A nanobody against a Leptospira FAD-binding oxidoreductase

The starting design was a nanobody (VHH) of 119 residues, modelled with its three complementarity-determining regions (CDRs) against a patch made mostly of loops and helix. Its target was an FAD-binding domain oxidoreductase from Leptospira, of which the sequence here may represent a single domain.

Target sequence: MTKFSKRAEIKNICKKNGSVIITFVSKNGPLNFLGGQYIILNSGLKTKDGKEIKRAYSIFSSDAQQEEFQICIQPVKGGIISNHIPNLAIGSELEFSGPWGKFFENPNWPKKGKFF

Starting nanobody: QVQLVESGGGLVQAGGSLRLSCGASGTIDNIYVTGWYRQASGKQRELVASIQSNGSTYYADSVKGRFTISRDNAKNTVYLQMNSLKPEDTAVYYCKAFLESRGRPGHYWGQGTQVTVSS

Backbone model:
């Protein structure tokens, strides 16, 4: 299965309109994502059977910034990840994989899909 | 009902050591995170150390290298070994857990234990 080889550090946690916006600093250099892509976050938690609890999050922030990225967590009553990640300390590190997702537009390419 | 009980606090001279314990009782299906927080007089409660169910630990910069969090799964007990204590470590220390009881995840706090470090 895909190995979590990337690490991100929580820089900021902001509550806004019932959602929680987490700002991460990529510890492996620029993430190099494009808009519409997502990451898979390893929460650091396990089920009682010992399985890792993971979740996909769309990258919420603009791809103009590649050393930091944001995700948006909608709290859900009884949700495990939505009740865990927002309570982590600034500076906590989490493993993730990505960017994932293939449906995006490269702003440097011709609109008709031509290359040089 | 889930209860967290802290023990091991007290008065100690600077440079000394204490070991805090947090025991969890009641119907517990799974413990996701246990952490130690502290609150000095007139200050906000701050996270000191935590341990996640995958074994990962976190330490505040002010205690890194001096404090060690550990877990005994057989006893549902988490420990905070506090070495090289300083007067600025004086606070009420609280245990907090994120755990599942009767199929419901929830956050639980202990009532706190006083740690006083004299110069």
């Amino acid at each position: 299965m895909t190995k979590f080889s990337k690490r991100a550090e929580i820089k900021n946690i902001c509550k806004k309109n019932g959602s929680v916006i987490i700002t991460f600093v990529s510890k492996n250099g620029p993430l190099n994502f494009l808009g519409g892509q997502y990451i898979i976050l390893n929460s650091g938690l396990k089920t009682k059977d010992g399985k890792e609890i993971k979740r996909a999050y769309s990258i919420f922030s603009s791809d103009a910034q590649q050393e930091e990225f944001q995700i948006c967590i909608q709290p859900v009553k009884g949700g495990i990840i939505s009740n865990h990640i927002p309570n982590l300390a600034i500076g906590s590190e989490l493993e993730f994989s990505g960017p994932w997702g293939k449906f995006f537009e490269n702003p440097n390419w011709p609109k008709k899909g031509k290359f040089f | 009902q889930v209860q967290l009980v802290e023990s091991g606090g007290g008065l100690v001279q600077a440079g000394g050591s204490l070991r805090l314990s947090c025991g969890a009782s009641g119907t517990i299906d799974n413990i996701y995170v246990t952490g130690w927080y502290r609150q000095a007089s007139g200050k906000q409660r701050e996270l000191v150390a935590s341990i996640q169910s995958n074994g990962s630990t976190y330490y505040a910069d002010s205690v890194k290298g001096r404090f060690t969090i550990s877990r005994d799964n057989a006893k549902n007990t988490v420990y905070l070994q506090m070495n090289s204590l300083k007067p600025e470590d004086t606070a009420v220390y609280y245990c907090k857990a994120f755990l599942e009881s009767r199929g419901r995840p929830g956050h639980y706090w202990g009532q706190g234990t006083q740690v006083t470090v004299s110069s």

Residues are numbered sequentially along each chain, not by an antibody scheme. All structures and mutational effects came from computational prediction, not from measurement.

In the binder's CDR1, Asn30 hydrogen-bonded to the backbone of target Lys46 and lay against Lys48, while Tyr32 rested on target Leu45 and Ile80. In CDR2, Gln52 touched target Gly44 and His84 and hydrogen-bonded to the latter, and Ser53 bonded to the backbone of target Lys46. Binder Asn54 lay against target Gly44 and Lys46, with a backbone-to-backbone hydrogen bond to the glycine, and binder Tyr58 met target Ala89. In CDR3, Phe98 sat among target Leu45, Ile80, Asn83 and His84, Pro105 touched target Gly78, and His107 bonded to the backbone of target Asn83. This design was the first reference, the running best against which each trial was compared. All mutations were in the binder.

Trial 1 made Asn54→Pro, and predicted binding was far weaker. The variant could not be placed confidently on the target, so there were no new contacts to compare. Proline lacks an amide hydrogen and restricts the backbone, and either property might have disturbed the main-chain pairing with target Gly44.

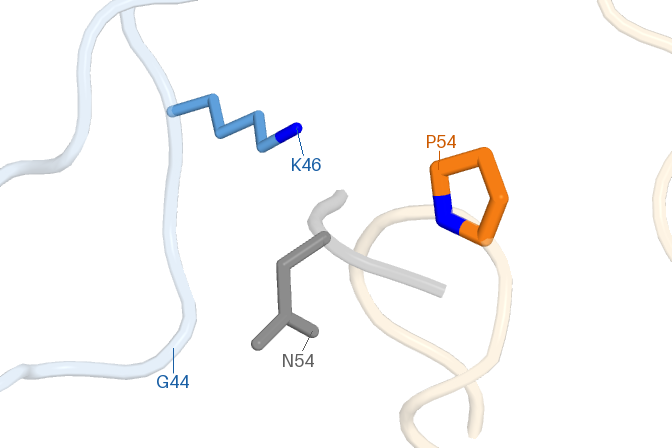
Asn54→Pro laid onto the earlier pose near target Gly44 and Lys46, with the old side chain gray, the new one orange and target residues blue. Each close-up shows one of several predicted models, with close polar atoms joined by dashes; only those that persist from model to model count as bonds in the text.

In trial 2, Ser53→Asp sharply lowered predicted affinity. Serine had hydrogen-bonded to the backbone of target Lys46, whereas the variant had no reliable pose. A serine hydroxyl can donate a hydrogen bond and a charged aspartate cannot, so the larger side chain may have been a poor partner for that backbone.

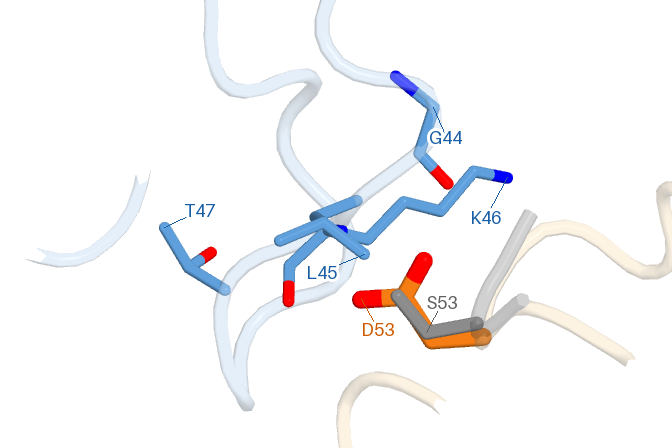
Ser53→Asp laid onto the earlier pose beside target Gly44, Leu45, Lys46 and Thr47.

Trial 3 combined Tyr32→Trp with Pro105→Glu, and predicted binding weakened. The model gave no dependable account of what replaced the tyrosine's contacts with target Leu45 and Ile80 or the proline's with Gly78. The indole may have been too bulky, or the glutamate's charge unwelcome near nonpolar surface, but the two effects could not be separated.

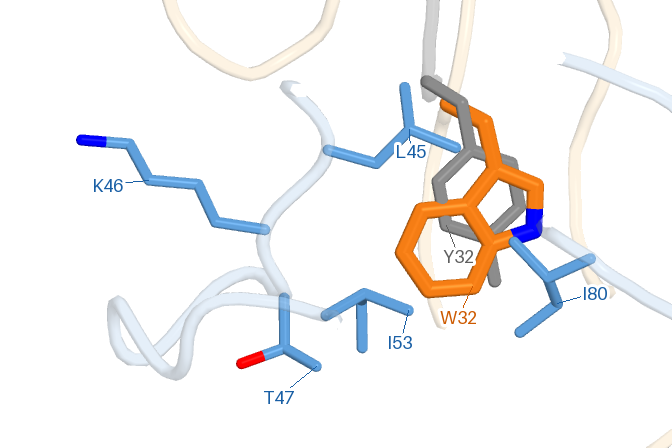
Tyr32→Trp with target Leu45, Lys46, Thr47, Ile53 and Ile80.

Trial 4 combined Val33→Ser with Tyr58→Phe, and predicted affinity rose. Binder residue 33, in CDR1, only grazed target Leu45 and His84 before and after. Phe58 kept the contact with target Ala89 and added Gly91. Elsewhere, binder Pro105 reached target Ile80, and binder Gln52 lost its packing against His84 while keeping the hydrogen bond. Removing the tyrosine hydroxyl may have let the ring settle more closely, although neither mutation was tested alone. Both were carried forward in the new reference.

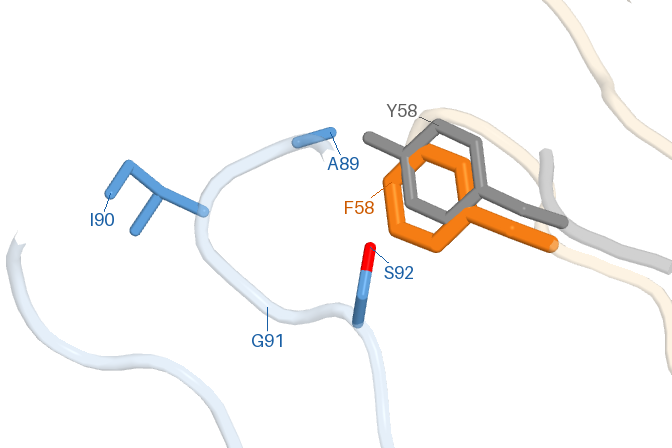
Tyr58→Phe with target Ala89, Ile90, Gly91 and Ser92.

Asn54→Ser, in trial 5, left predicted binding about the same. Serine kept the main-chain hydrogen bond and the packing with target Gly44, and its side chain also bonded to that residue's backbone. It no longer touched target Lys46, however, and binder Pro105 lost its contact with Ile80. The gains and losses may have cancelled, and the reference kept Asn54.

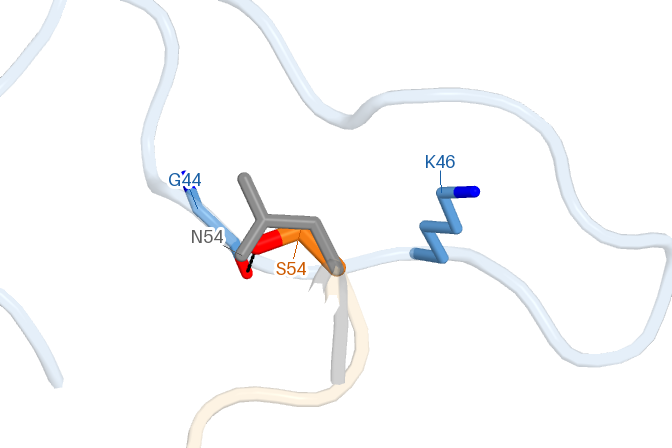
Asn54→Ser with target Gly44 and Lys46.

Trial 6 tested Thr34→Val, with essentially no change in predicted affinity. Neither side chain at this CDR1 position made a consistent contact with the target, which probably explains why exchanging a hydroxyl for a methyl group mattered so little. The mutation was not retained.

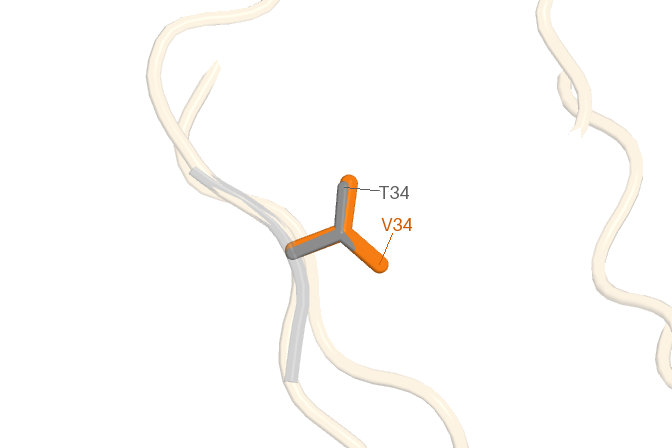
Thr34→Val, with no target residue near enough to be drawn.

Trial 7 paired Asn54→Pro with Phe98→Tyr and gave far weaker predicted binding. No trustworthy pose emerged. The added hydroxyl might have fitted badly where the phenylalanine had met target Leu45, Ile80, Asn83 and His84. Yet proline alone had caused a large loss in trial 1, so this result said little about Tyr98.

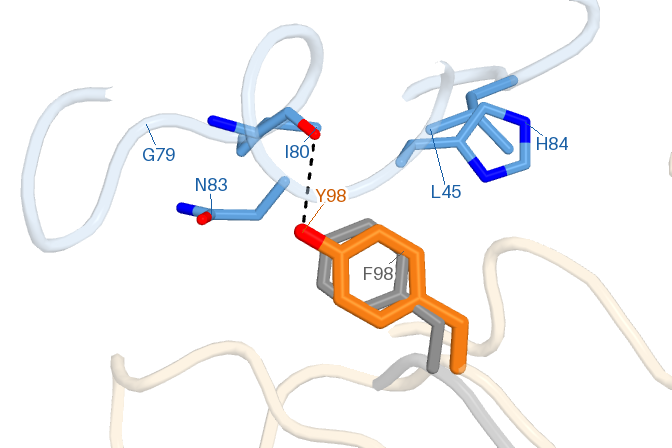
Phe98→Tyr with target Leu45, Gly79, Ile80, Asn83 and His84.

With Asn54→Asp and Phe98→Arg in trial 8, predicted affinity fell steeply. The binder's placement was again uncertain. One mutation put an acid where asparagine had lain against target Gly44 and Lys46, and the other put a flexible cation where an aromatic ring had covered target Leu45 and Ile80. Taking either charge out of water could have been costly.

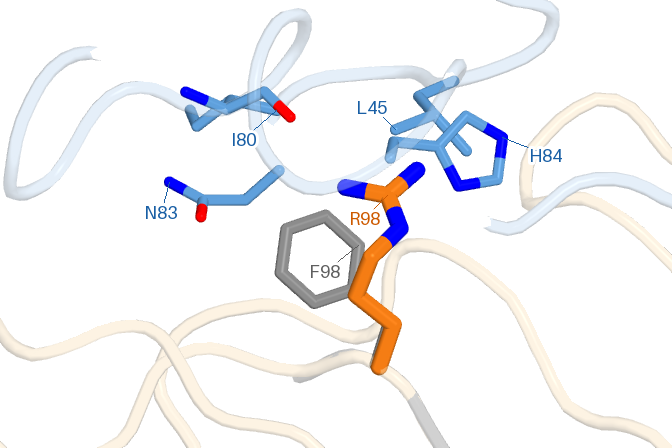
Phe98→Arg laid onto the earlier pose among target Leu45, Ile80, Asn83 and His84.

Trial 9 introduced Gln52→Leu and Pro105→Val, and predicted binding was stronger. Leu52 gave up the glutamine's hydrogen bond to target His84, but it lay against that residue and Leu45 as well as Gly44. Val105 kept the contact with target Ile80 and lost the one with Gly78. Fuller nonpolar coverage around target Leu45 plausibly outweighed the lost bond, though the valine may also have contributed. This double mutant became the reference.

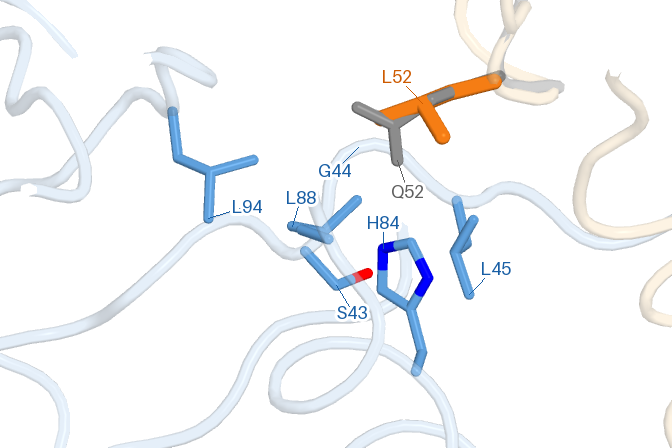
Gln52→Leu with target Ser43, Gly44, Leu45, His84, Leu88 and Leu94.

In trial 10, Asp29→Tyr raised predicted affinity. The aspartate in CDR1 had only brushed target Lys48, whereas the tyrosine lay against it and hydrogen-bonded to it through the binder's backbone. Neighbouring Asn30 shifted its hydrogen bond from the backbone of target Lys48 back to that of Lys46, its partner in the starting design, and ceased to touch Thr47. Binder Tyr32 also lost a contact with target Lys46. Lysine has a long hydrocarbon stem, and a ring beside it may have offered more than a loosely placed opposite charge. Tyr29 joined the reference.

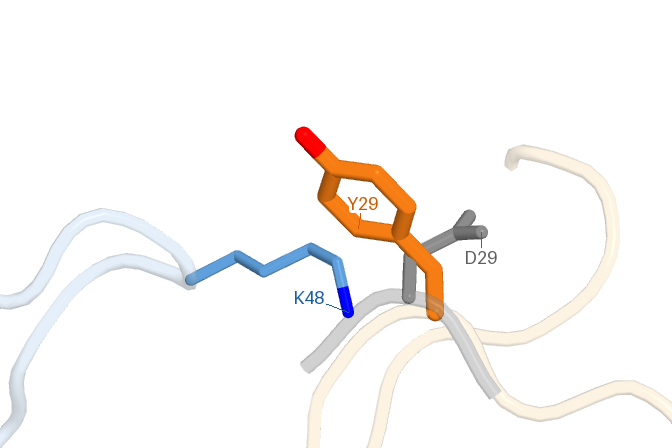
Asp29→Tyr with target Lys48.

Trial 11 made Tyr32→Lys and Phe58→His, and predicted binding was weaker. Lys32 preserved the contacts that the tyrosine now had with target Leu45, Ile53 and Ile80, and added a hydrogen bond to the Lys46 backbone, while binder Asn30 lost its own bond there. His58 held on to target Ala89 and Gly91 but not Ser92, which the phenylalanine had by then reached. Binder Val105 gained a contact with target Gly78. With so much preserved, the loss may have reflected greater polarity at either mutated position.

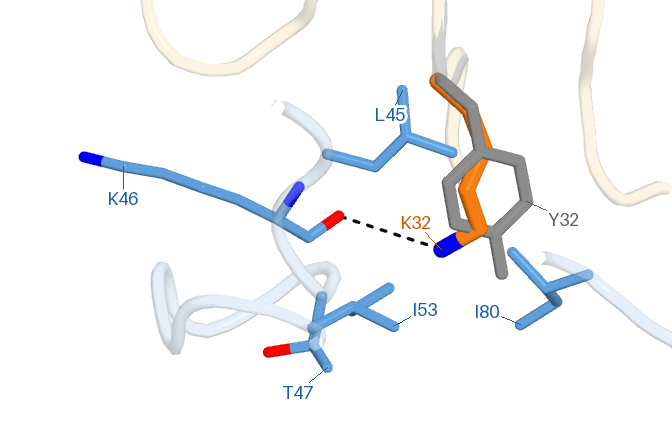
Tyr32→Lys with target Leu45, Lys46, Thr47, Ile53 and Ile80.

Ser53→Thr and Asn54→Asp, together in trial 12, gave far lower predicted affinity. Both positions kept their contacts with the target loop, and Thr53 added packing against target Lys46, although binder Tyr29 lost its hydrogen bond to Lys48. These small changes did not explain so large a drop. The added methyl group or the new charge may have carried a cost of its own.

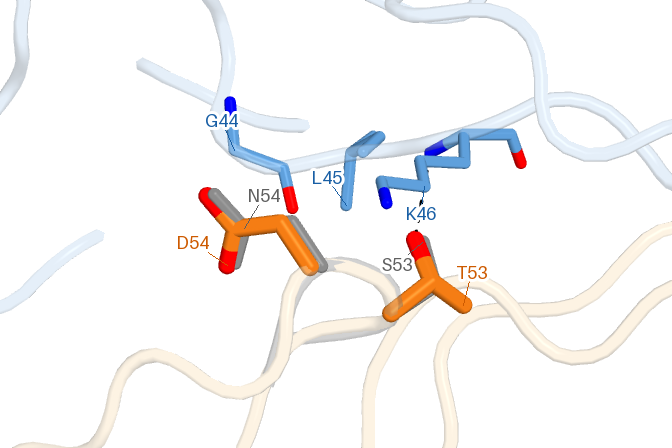
Ser53→Thr and Asn54→Asp with target Gly44, Leu45 and Lys46.

Trial 13 tested Tyr32→Val alone, and predicted binding became much weaker. The tyrosine had spanned target Leu45, Ile53 and Ile80, but the variant could not be positioned with confidence. Valine is nonpolar but short, which suggested that this site needed the reach or shape of the ring and that hydrophobicity alone was insufficient.

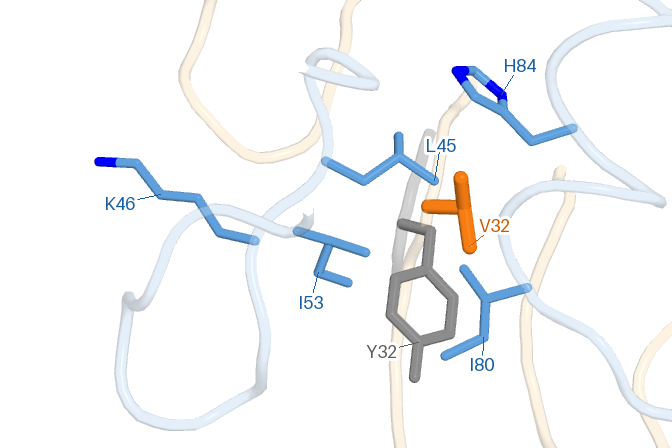
Tyr32→Val laid onto the earlier pose near target Leu45, Lys46, Ile53, Ile80 and His84.

In trial 14, Ser53→Thr with Phe58→Ile greatly lowered predicted affinity. Thr53 again kept the hydrogen bond to target Lys46 and packed against it. Ile58 touched only target Ser92, losing Ala89 and Gly91. A branched side chain may have covered this stretch less well than a flat ring, but threonine had also been present in trial 12 and could have accounted for much of the loss.

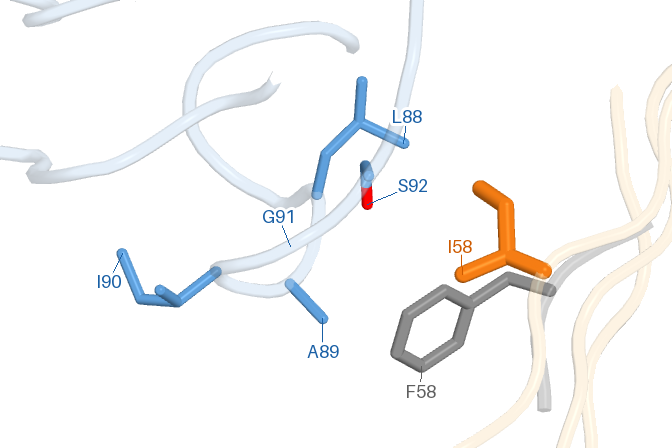
Phe58→Ile with target Leu88, Ala89, Ile90, Gly91 and Ser92.

Trial 15 made Asn54→Glu, and predicted binding was far weaker. Glutamate retained the main-chain bond to target Gly44 and the packing against Gly44 and Lys46, so the contacts offered no explanation. Since neutral serine had been tolerated and both variants containing Asp54 had fared badly, a negative charge seemed unfavorable here despite the nearby target lysine.

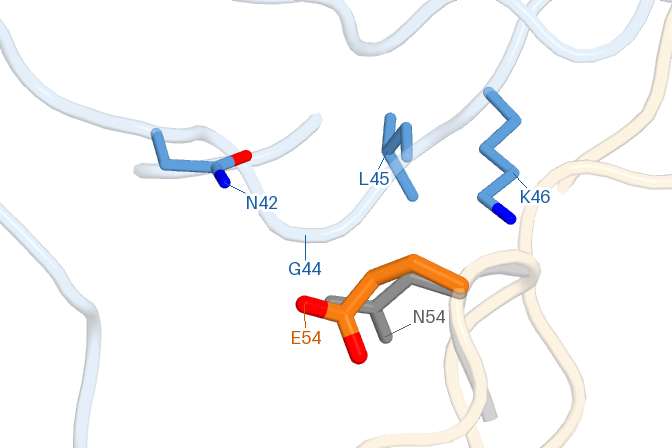
Asn54→Glu with target Asn42, Gly44, Leu45 and Lys46.

Trial 16 paired Ser53→Asp with Phe58→Gln, and predicted affinity was much lower. The model found no convincing arrangement for the complex. Aspartate alone had been damaging in trial 2, so any further cost of removing the ring from target Ala89, Gly91 and Ser92 remained unknown.

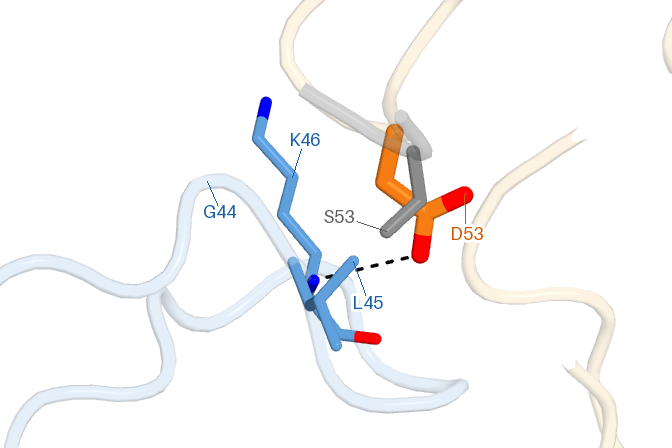
Ser53→Asp with target Gly44, Leu45 and Lys46.

The best design overall was the reference established in trial 10, carrying Asp29→Tyr, Val33→Ser, Gln52→Leu, Tyr58→Phe and Pro105→Val. Its predicted binding was far stronger than that of the starting design, and its interface was modelled with confidence.

Final nanobody: QVQLVESGGGLVQAGGSLRLSCGASGTIYNIYSTGWYRQASGKQRELVASILSNGSTFYADSVKGRFTISRDNAKNTVYLQMNSLKPEDTAVYYCKAFLESRGRVGHYWGQGTQVTVSS

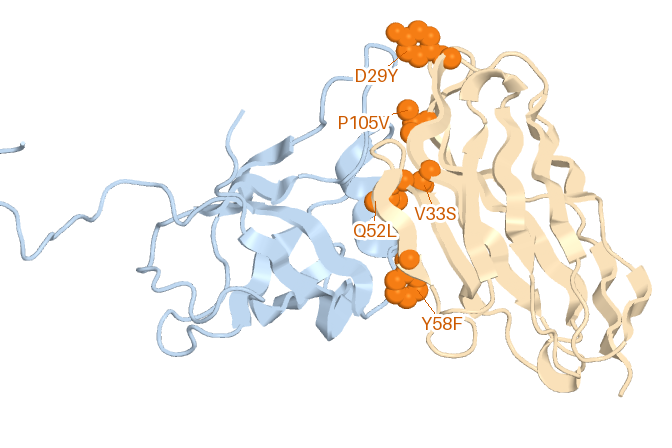
The whole final complex, with the target pale blue, the binder pale orange and the side chains that differ from the start as orange spheres.

Taken together, the predictions favored a binder that covered the surface around target Leu45, Ile80 and His84 with aromatic and aliphatic side chains: Tyr32, Leu52, Phe98 and Val105. They also favored flanking rings, with binder Tyr29 against target Lys48 and binder Phe58 over target Ala89, Gly91 and Ser92. Of the retained mutations, only Asp29→Tyr was shown to help by itself. Hydrogen bonds to the target backbone completed the interface, from binder Asn30 and Ser53 to Lys46, from binder Asn54 to Gly44, and from binder His107 to Asn83. Beside the target's Gly44 to Lys46 loop, the preferred side chains were small, neutral and polar: serine at binder position 53, and asparagine or serine at 54.

The clearest things to avoid in the binder, each predicted to be harmful alone, were valine at 32, aspartate at 53, and proline or glutamate at 54. Paired mutations cast less certain doubt on tryptophan or lysine at 32, threonine at 53, aspartate at 54, histidine or isoleucine at 58, arginine at 98 and glutamate at 105. Although the target loop carried lysines, the predictions favored meeting it with close packing and backbone hydrogen bonds rather than with acidic side chains.